Target, a myosin tail domain-containing protein from Bilateria: MDPTLRIIVLLKDFEVSQLNNRIEDEQAVTIQLQKKLKELQARIEELEEELEAERAARAKVEKQRADLARELEEISERLEEAGGATSAQIEMNKKREAEFLKLRRDLEEATLQHEATAATLRKKQADSVADLGEQIDNLQRVKQKLEKEKSELRLELDDVVSNMEHIVKTKVG

Starting design, a 65-residue minibinder: SDDDEKAANQREAQRLSAEGKEVLKQMFRVLMNNPPDDPAADRRYDRLLRRGRRIVDRIVEIRAQ

In silico complex, binder last:
Amino acid sequence: MDPTLRIIVLLKDFEVSQLNNRIEDEQAVTIQLQKKLKELQARIEELEEELEAERAARAKVEKQRADLARELEEISERLEEAGGATSAQIEMNKKREAEFLKLRRDLEEATLQHEATAATLRKKQADSVADLGEQIDNLQRVKQKLEKEKSELRLELDDVVSNMEHIVKTKVG
Amino acid sequence: SDDDEKAANQREAQRLSAEGKEVLKQMFRVLMNNPPDDPAADRRYDRLLRRGRRIVDRIVEIRAQ
């Protein structure tokens, strides 16, 4: 075998090895990015489920609050119609009404304070979903770039291999 | 995590708020459907009042966490 041809073949073999190593490196990065994308997508699904459950629970509470407000108006109308009670009965009715109204106020206050906290939590969760979506978009861009670079390296490798095979065939033959 | 625990506490407080409103409805029915000197109605009203108070205290406790 011609010494000059041997050197050319060895140089091409080295180029092939280097291109294969680069392709393997980019494949490993792509696989890691795919794994991260799956993890982020699963986390987004969890956060979206939590947000929907919170919205459904809030809607139910609002409906119950509206129903209670309607019933309390009915109480006021009936209590105004009540009459003919002794002095002791009047004082007991006032005590019971005061206890009922205080419990109602305390529940409304506690509920309103909780709803303010829930609104803050909902916003924090929505911001987290938006941030993760941006991360997914960015990772998808990087993945697409690496896939393009991998395809370009494959074409370059095929070209080198073809040149080496052509050189060997025409010089040996 | 702290965010997951806070979300669970918020859902529990919403459930308790709904339960408290149901207790108020039942207290109203006792007041409207029973005479003032009915001892059974008085006992039922007092039980509902205590339950309602515990519910409100629990909601406040969850918020303070």

All structures and binding calls here come from prediction, not measurement.

## Variant 1: A13G and K25R

A13G with K25R leaves the design a stronger predicted binder than the start. Both sit in the binder's first helix. Glycine at 13 gives up most of the alanine's contact with target H114, and R25 lies against target L68 where the lysine had a salt bridge to E71. Binder F28 also picks up target L72. These shifts offer no clear explanation, and neither mutation can be credited alone. The pair becomes the reference.

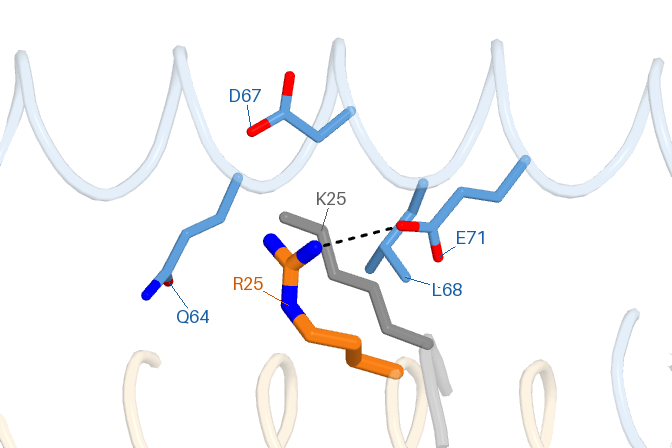
K25R near target Q64, D67, L68 and E71, with the old side chain gray, the new one orange and target residues blue. Throughout, dashed lines are the polar contacts of just the one model drawn; only those that persist from model to model count as bonds in the text.

## Variant 2: Q14Y

In this binder, Q14Y boosts predicted binding. The first-helix glutamine touched and hydrogen-bonded to target E54. Tyrosine keeps that bond, adds one to E115, and rests against target A57, R58, H114 and A118. The ring thus bridges helical stretches far apart in the target's sequence, and the extra buried surface probably accounts for the gain. Y14 joins the reference.

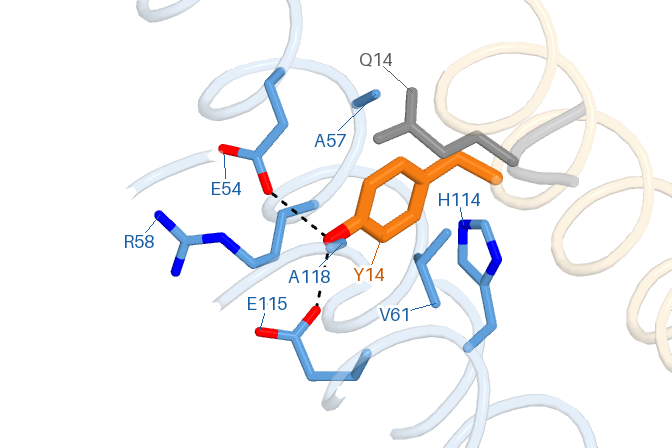
Q14Y with target E54, A57, R58, H114, E115 and A118.

## Variant 3: Y14Q and D42N

Flag on Y14Q with D42N: predicted affinity loss. Back as glutamine, position 14 retains only a hydrogen bond to target E54. In the binder's second helix, N42 still reaches target R96, but through a neutral hydrogen bond in place of a salt bridge. Variant 2 suggests that losing the ring is costly enough to explain this, leaving the effect of D42N unknown. The reference stands.

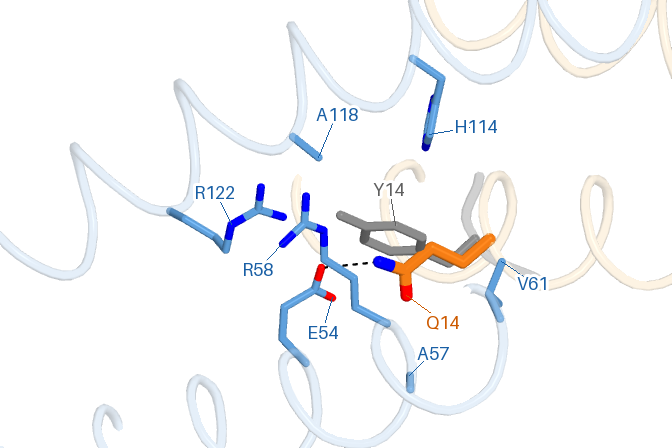
Y14Q with target E54, A57, R58, H114 and A118.

## Variant 4: Y14L and F28W

Y14L with F28W leaves a binder predicted to be weaker. Leucine covers target E54, A57 and R58, but makes no hydrogen bonds and falls short of H114 and A118. Farther along the first helix, W28 keeps the phenylalanine's contacts with target L72, I75 and F100 while exchanging E71 for L79. Lost reach at 14 is a plausible cause, though the bulkier tryptophan may contribute. Neither mutation is kept.

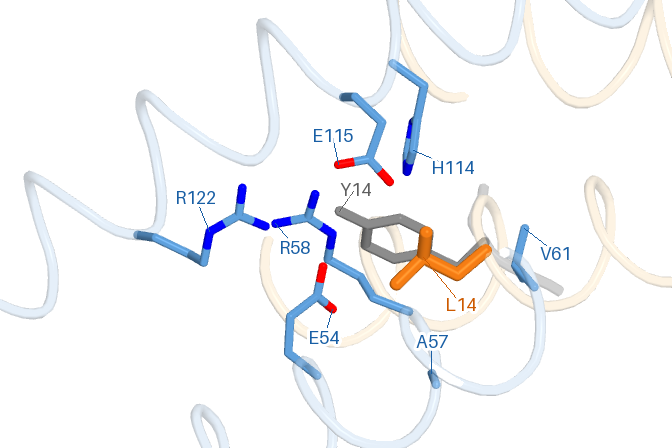
Y14L with target E54, A57, R58, H114 and E115.

## Variant 5: A18S

In this binder, A18S is predicted to improve binding. The first-helix alanine only grazed target V61 and Q64. Serine hydrogen-bonds to Q64, with a backbone hydrogen bond as well, so the likely benefit is a polar partner for that glutamine at little added bulk. The gain comes even though binder Y14 loses its bond to target E115. S18 is carried forward.

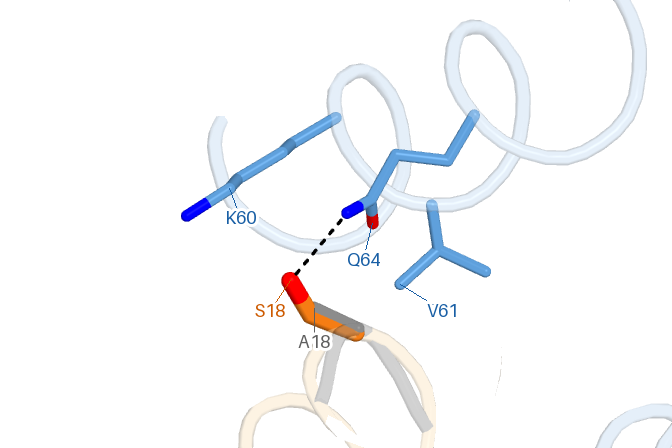
A18S with target K60, V61 and Q64.

## Variant 6: L31F

Flag on L31F: affinity predicted to be about unchanged. Near the end of the first helix, leucine lay against target R96 and F100. Phenylalanine stays on R96 and swaps F100 for N93, while binder Y45 loses a hydrogen bond to the F100 backbone. The larger side chain seems to relocate contact without improving it. The reference keeps L31.

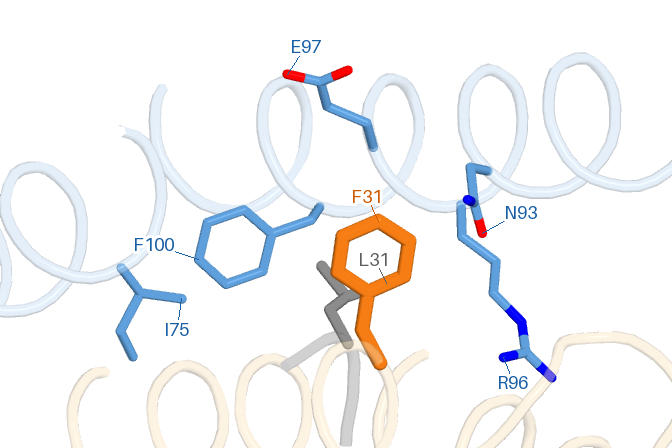
L31F with target N93, R96 and F100.

## Variant 7: R25M and N34L

R25M with N34L leaves the design a weaker binder in the prediction. In the reference, R25 now forms a salt bridge with target E71. Uncharged methionine cannot, and only brushes L68 and E71; binder F28 also slips off target L72. Position 34, in the binder's loop, has no lasting target contact as either residue. That points toward R25M, although an indirect loop effect is not excluded. Both are dropped.

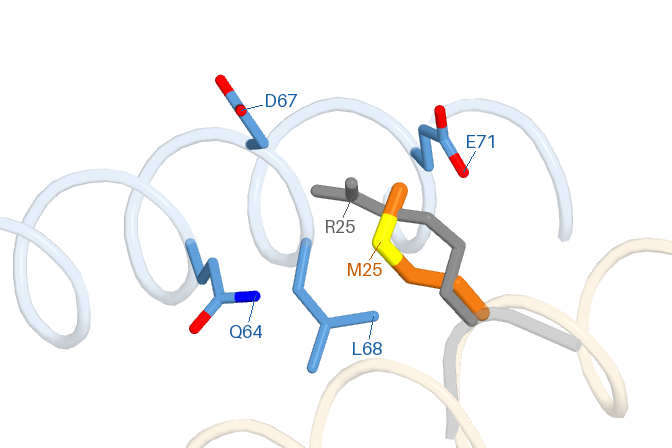
R25M with target Q64, D67, L68 and E71.

## Variant 8: S18D

In this binder, S18D sharply reduces predicted binding. Aspartate abandons the serine's hydrogen bonds to target Q64 and pairs with K60 instead. Binder S17 loses target V61, and binder D3 switches from target K124 to R43, suggesting that the first helix shifts. Alanine did not bond to Q64 either, so the large loss may owe more to accommodating a charged, larger group here. S18 stays.

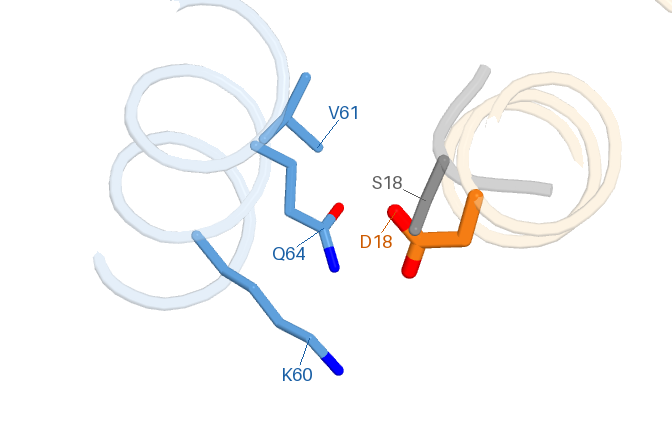
S18D with target K60, V61 and Q64.

## Variant 9: R11K

Flag on R11K: no appreciable affinity change predicted. Neither residue at this first-helix position holds a consistent contact with the target, and the positive charge is preserved, so the interface has little to respond to. The reference keeps R11.

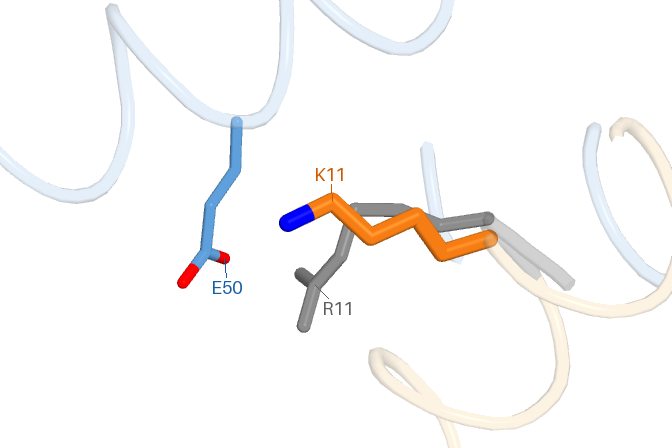
R11K with target E50.

## Variant 10: K6A and K21I

K6A with K21I leaves the binder with higher predicted affinity. Early in the first helix, A6 keeps the contact with target L121 and removes a positive charge that sat near target K124. Mid-helix, I21 retains the lysine's contacts with target Q64 and R65 and adds the nonpolar V61 and L68. Less repulsion and better hydrophobic packing are both reasonable explanations, and this variant cannot separate them. Both mutations enter the reference.

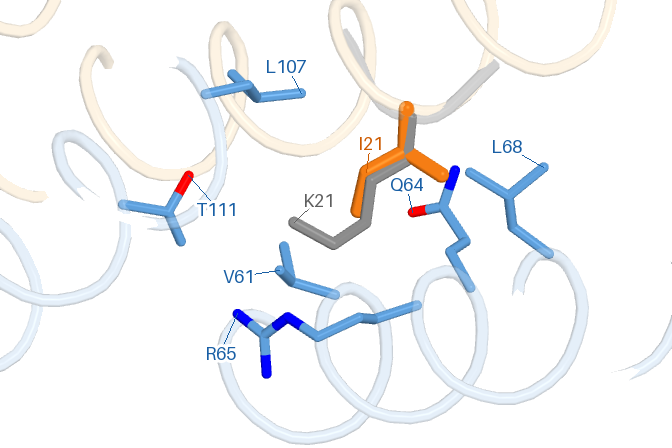
K21I with target V61, Q64, R65 and L68.

## Variant 11: V60K

In this binder, V60K does not noticeably alter predicted binding. Late in the second helix, valine and lysine alike only skim target A110. Binder R53 loses its salt bridge to target D106 but also moves away from the like-charged K102, changes that may offset each other. V60 is retained.

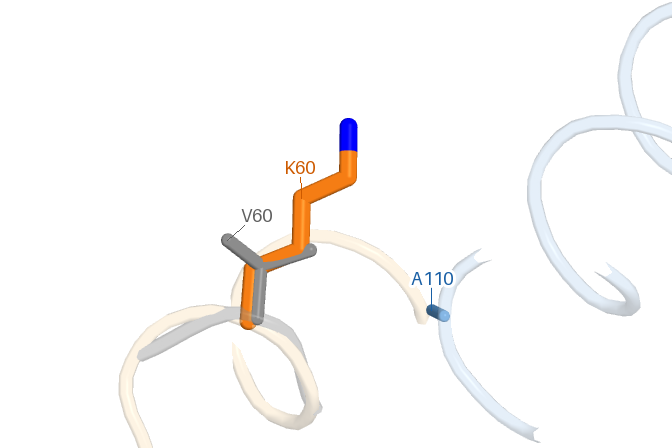
V60K with target A110.

## Variant 12: S17R

Flag on S17R: affinity expected to stay about level. The first-helix serine touched target V61 and hydrogen-bonded to T111. Arginine contacts both, trades that bond for one to H114, and forms a salt bridge with E115. The richer contacts bring no clear gain, perhaps because ordering and desolvating a long charged side chain costs about as much as it returns. S17 remains.

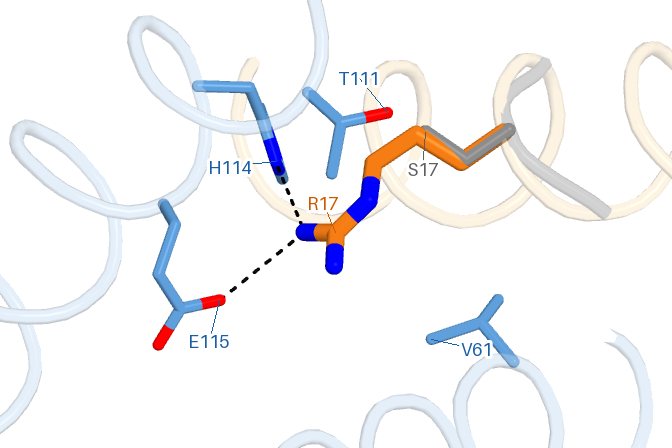
S17R with target V61, T111, H114 and E115.

## Variant 13: Y14F and I21L

Y14F with I21L leaves an about equally good binder, as modelled. Phenylalanine loses the hydrogen bond to target E54 but preserves the ring's packing, including H114 and A118. L21 stays on target V61, Q64 and R65 and exchanges L68 for L107. Unless the mutations compensate for each other, the ring matters more than the hydroxyl at 14, and either branched hydrophobic residue serves at 21. The reference is unchanged.

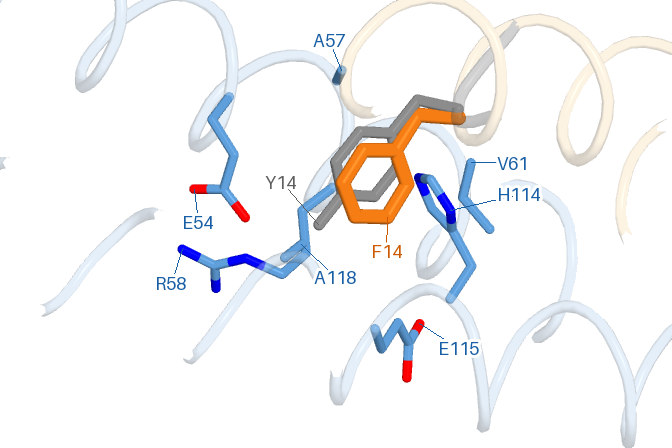
Y14F with target E54, A57, R58, H114, E115 and A118.

## Variant 14: S18Q and G20F

In this binder, S18Q with G20F greatly reduces predicted binding. Previously S18 bonded to target Q64 and G20 made slight contact with target L107. The variant has no reliably placed complex, so new contacts cannot be read. Both mutations enlarge small first-helix residues, and crowding is a possible cause, but it cannot be assigned to either one. Neither is kept.

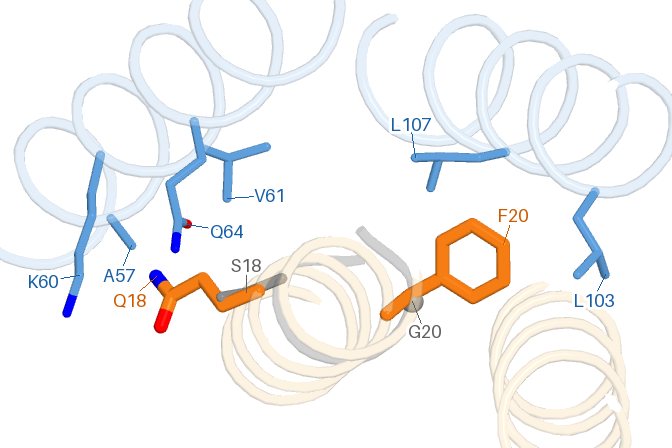
S18Q and G20F with target K60, V61, Q64, L103 and L107.

## Variant 15: M32G

Flag on M32G: little or no predicted effect on affinity. Methionine at the end of the first helix lay against target I75, and glycine makes no persistent contact. Binder L31 gains target F100 while binder P36 loses M92. The methionine's contact appears dispensable, perhaps because binder F28 also covers I75. The reference keeps M32.

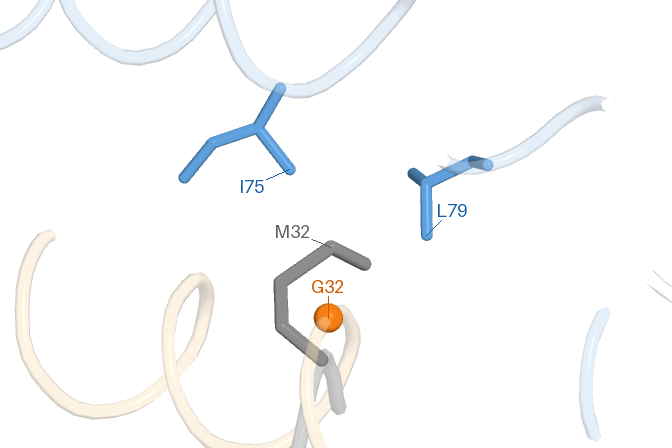
M32G with target I75 and L79.

## Variant 16: Y14R

Y14R leaves the design a weaker predicted binder. Arginine makes a salt bridge with target E54 and touches A57, but gives up the tyrosine's packing on R58, H114 and A118. Like glutamine and leucine, it fails to span the site as the aromatic rings do, and the charge pair apparently cannot make up for that. Y14 stays.

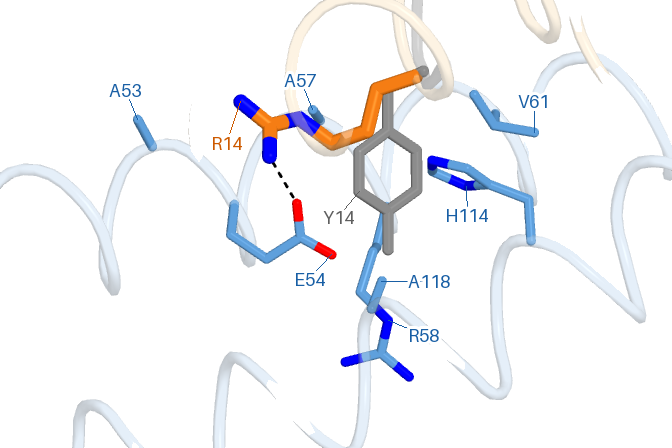
Y14R with target E54, A57, R58, H114 and A118.

## Variant 17: R29K and M32A

In this binder, R29K with M32A makes no real difference to predicted binding. Late in the first helix, K29 loses the arginine's salt bridge to target E71, while A32 still touches target I75. Binder R25 also pairs with E71, which may make R29 redundant. Neither mutation is carried forward.

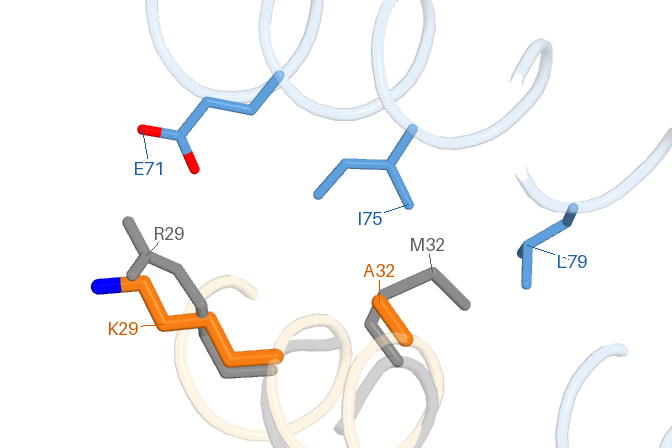
R29K and M32A with target E71, I75 and L79.

## Variant 18: R53F

Flag on R53F: predicted affinity roughly the same. In the second helix, arginine paired with target D106 but sat close to the positive K102. Phenylalanine removes both attraction and repulsion and lies against target K102, L103 and D106. The exchange seems to balance out, and R53 stays.

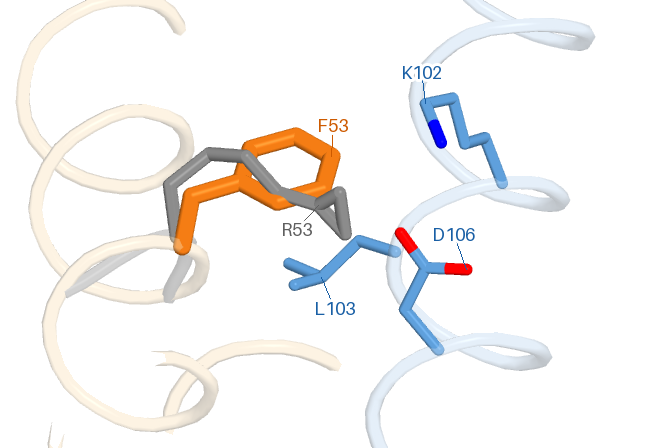
R53F with target K102, L103 and D106.

## The resulting design

The best design is variant 10, which carries K6A, A13G, Q14Y, A18S, K21I and K25R. It is predicted to bind far better than the start, with a confidently modelled interface.

Final sequence: SDDDEAAANQREGYRLSSEGIEVLRQMFRVLMNNPPDDPAADRRYDRLLRRGRRIVDRIVEIRAQ

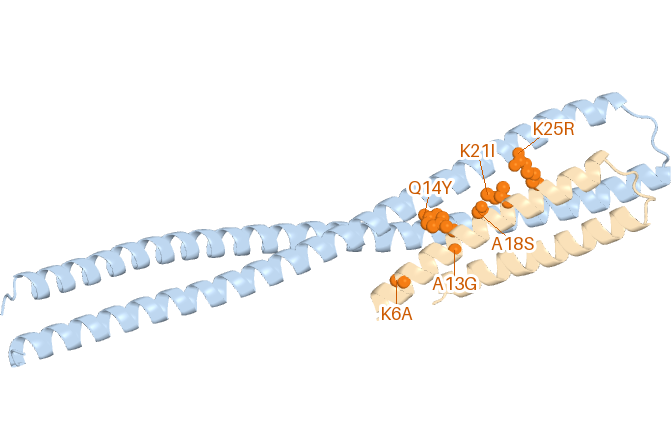
The whole final complex, with the target pale blue, the binder pale orange and side chains that differ from the start as orange spheres.

## What the predictions favor

The clearest preferences lie along the binder's first helix. Position 14 favors an aromatic ring reaching from target E54, A57 and R58 to H114 and A118. Position 18 favors a small neutral residue, with serine bonding to target Q64. Paired mutations support, less directly, a branched hydrophobic residue at 21 against target V61 and L68, an uncharged residue at 6 near target K124, and a positive residue at 25 facing target E71.

Binder L24, M27 and F28 cover the target's nonpolar patch of L68, L72, I75, F100, L103 and L107. From the second helix, D42, Y45 and D46 engage target R96, and L49 and V56 meet L103 and L107. These contacts appear in the model, but none is tested by a single mutation. The substitutions tried at binder positions 11, 17, 29, 31, 32, 53 and 60 change little.

The predictions argue against glutamine, leucine or arginine at 14, aspartate at 18, and enlarging 18 and 20 together. Removing the charge at 25 is also suspect. New salt bridges from positions 14, 17 and 18 bring no predicted gain, so close-fitting packing and a compact hydrogen-bonding side chain look like better choices there than added charge.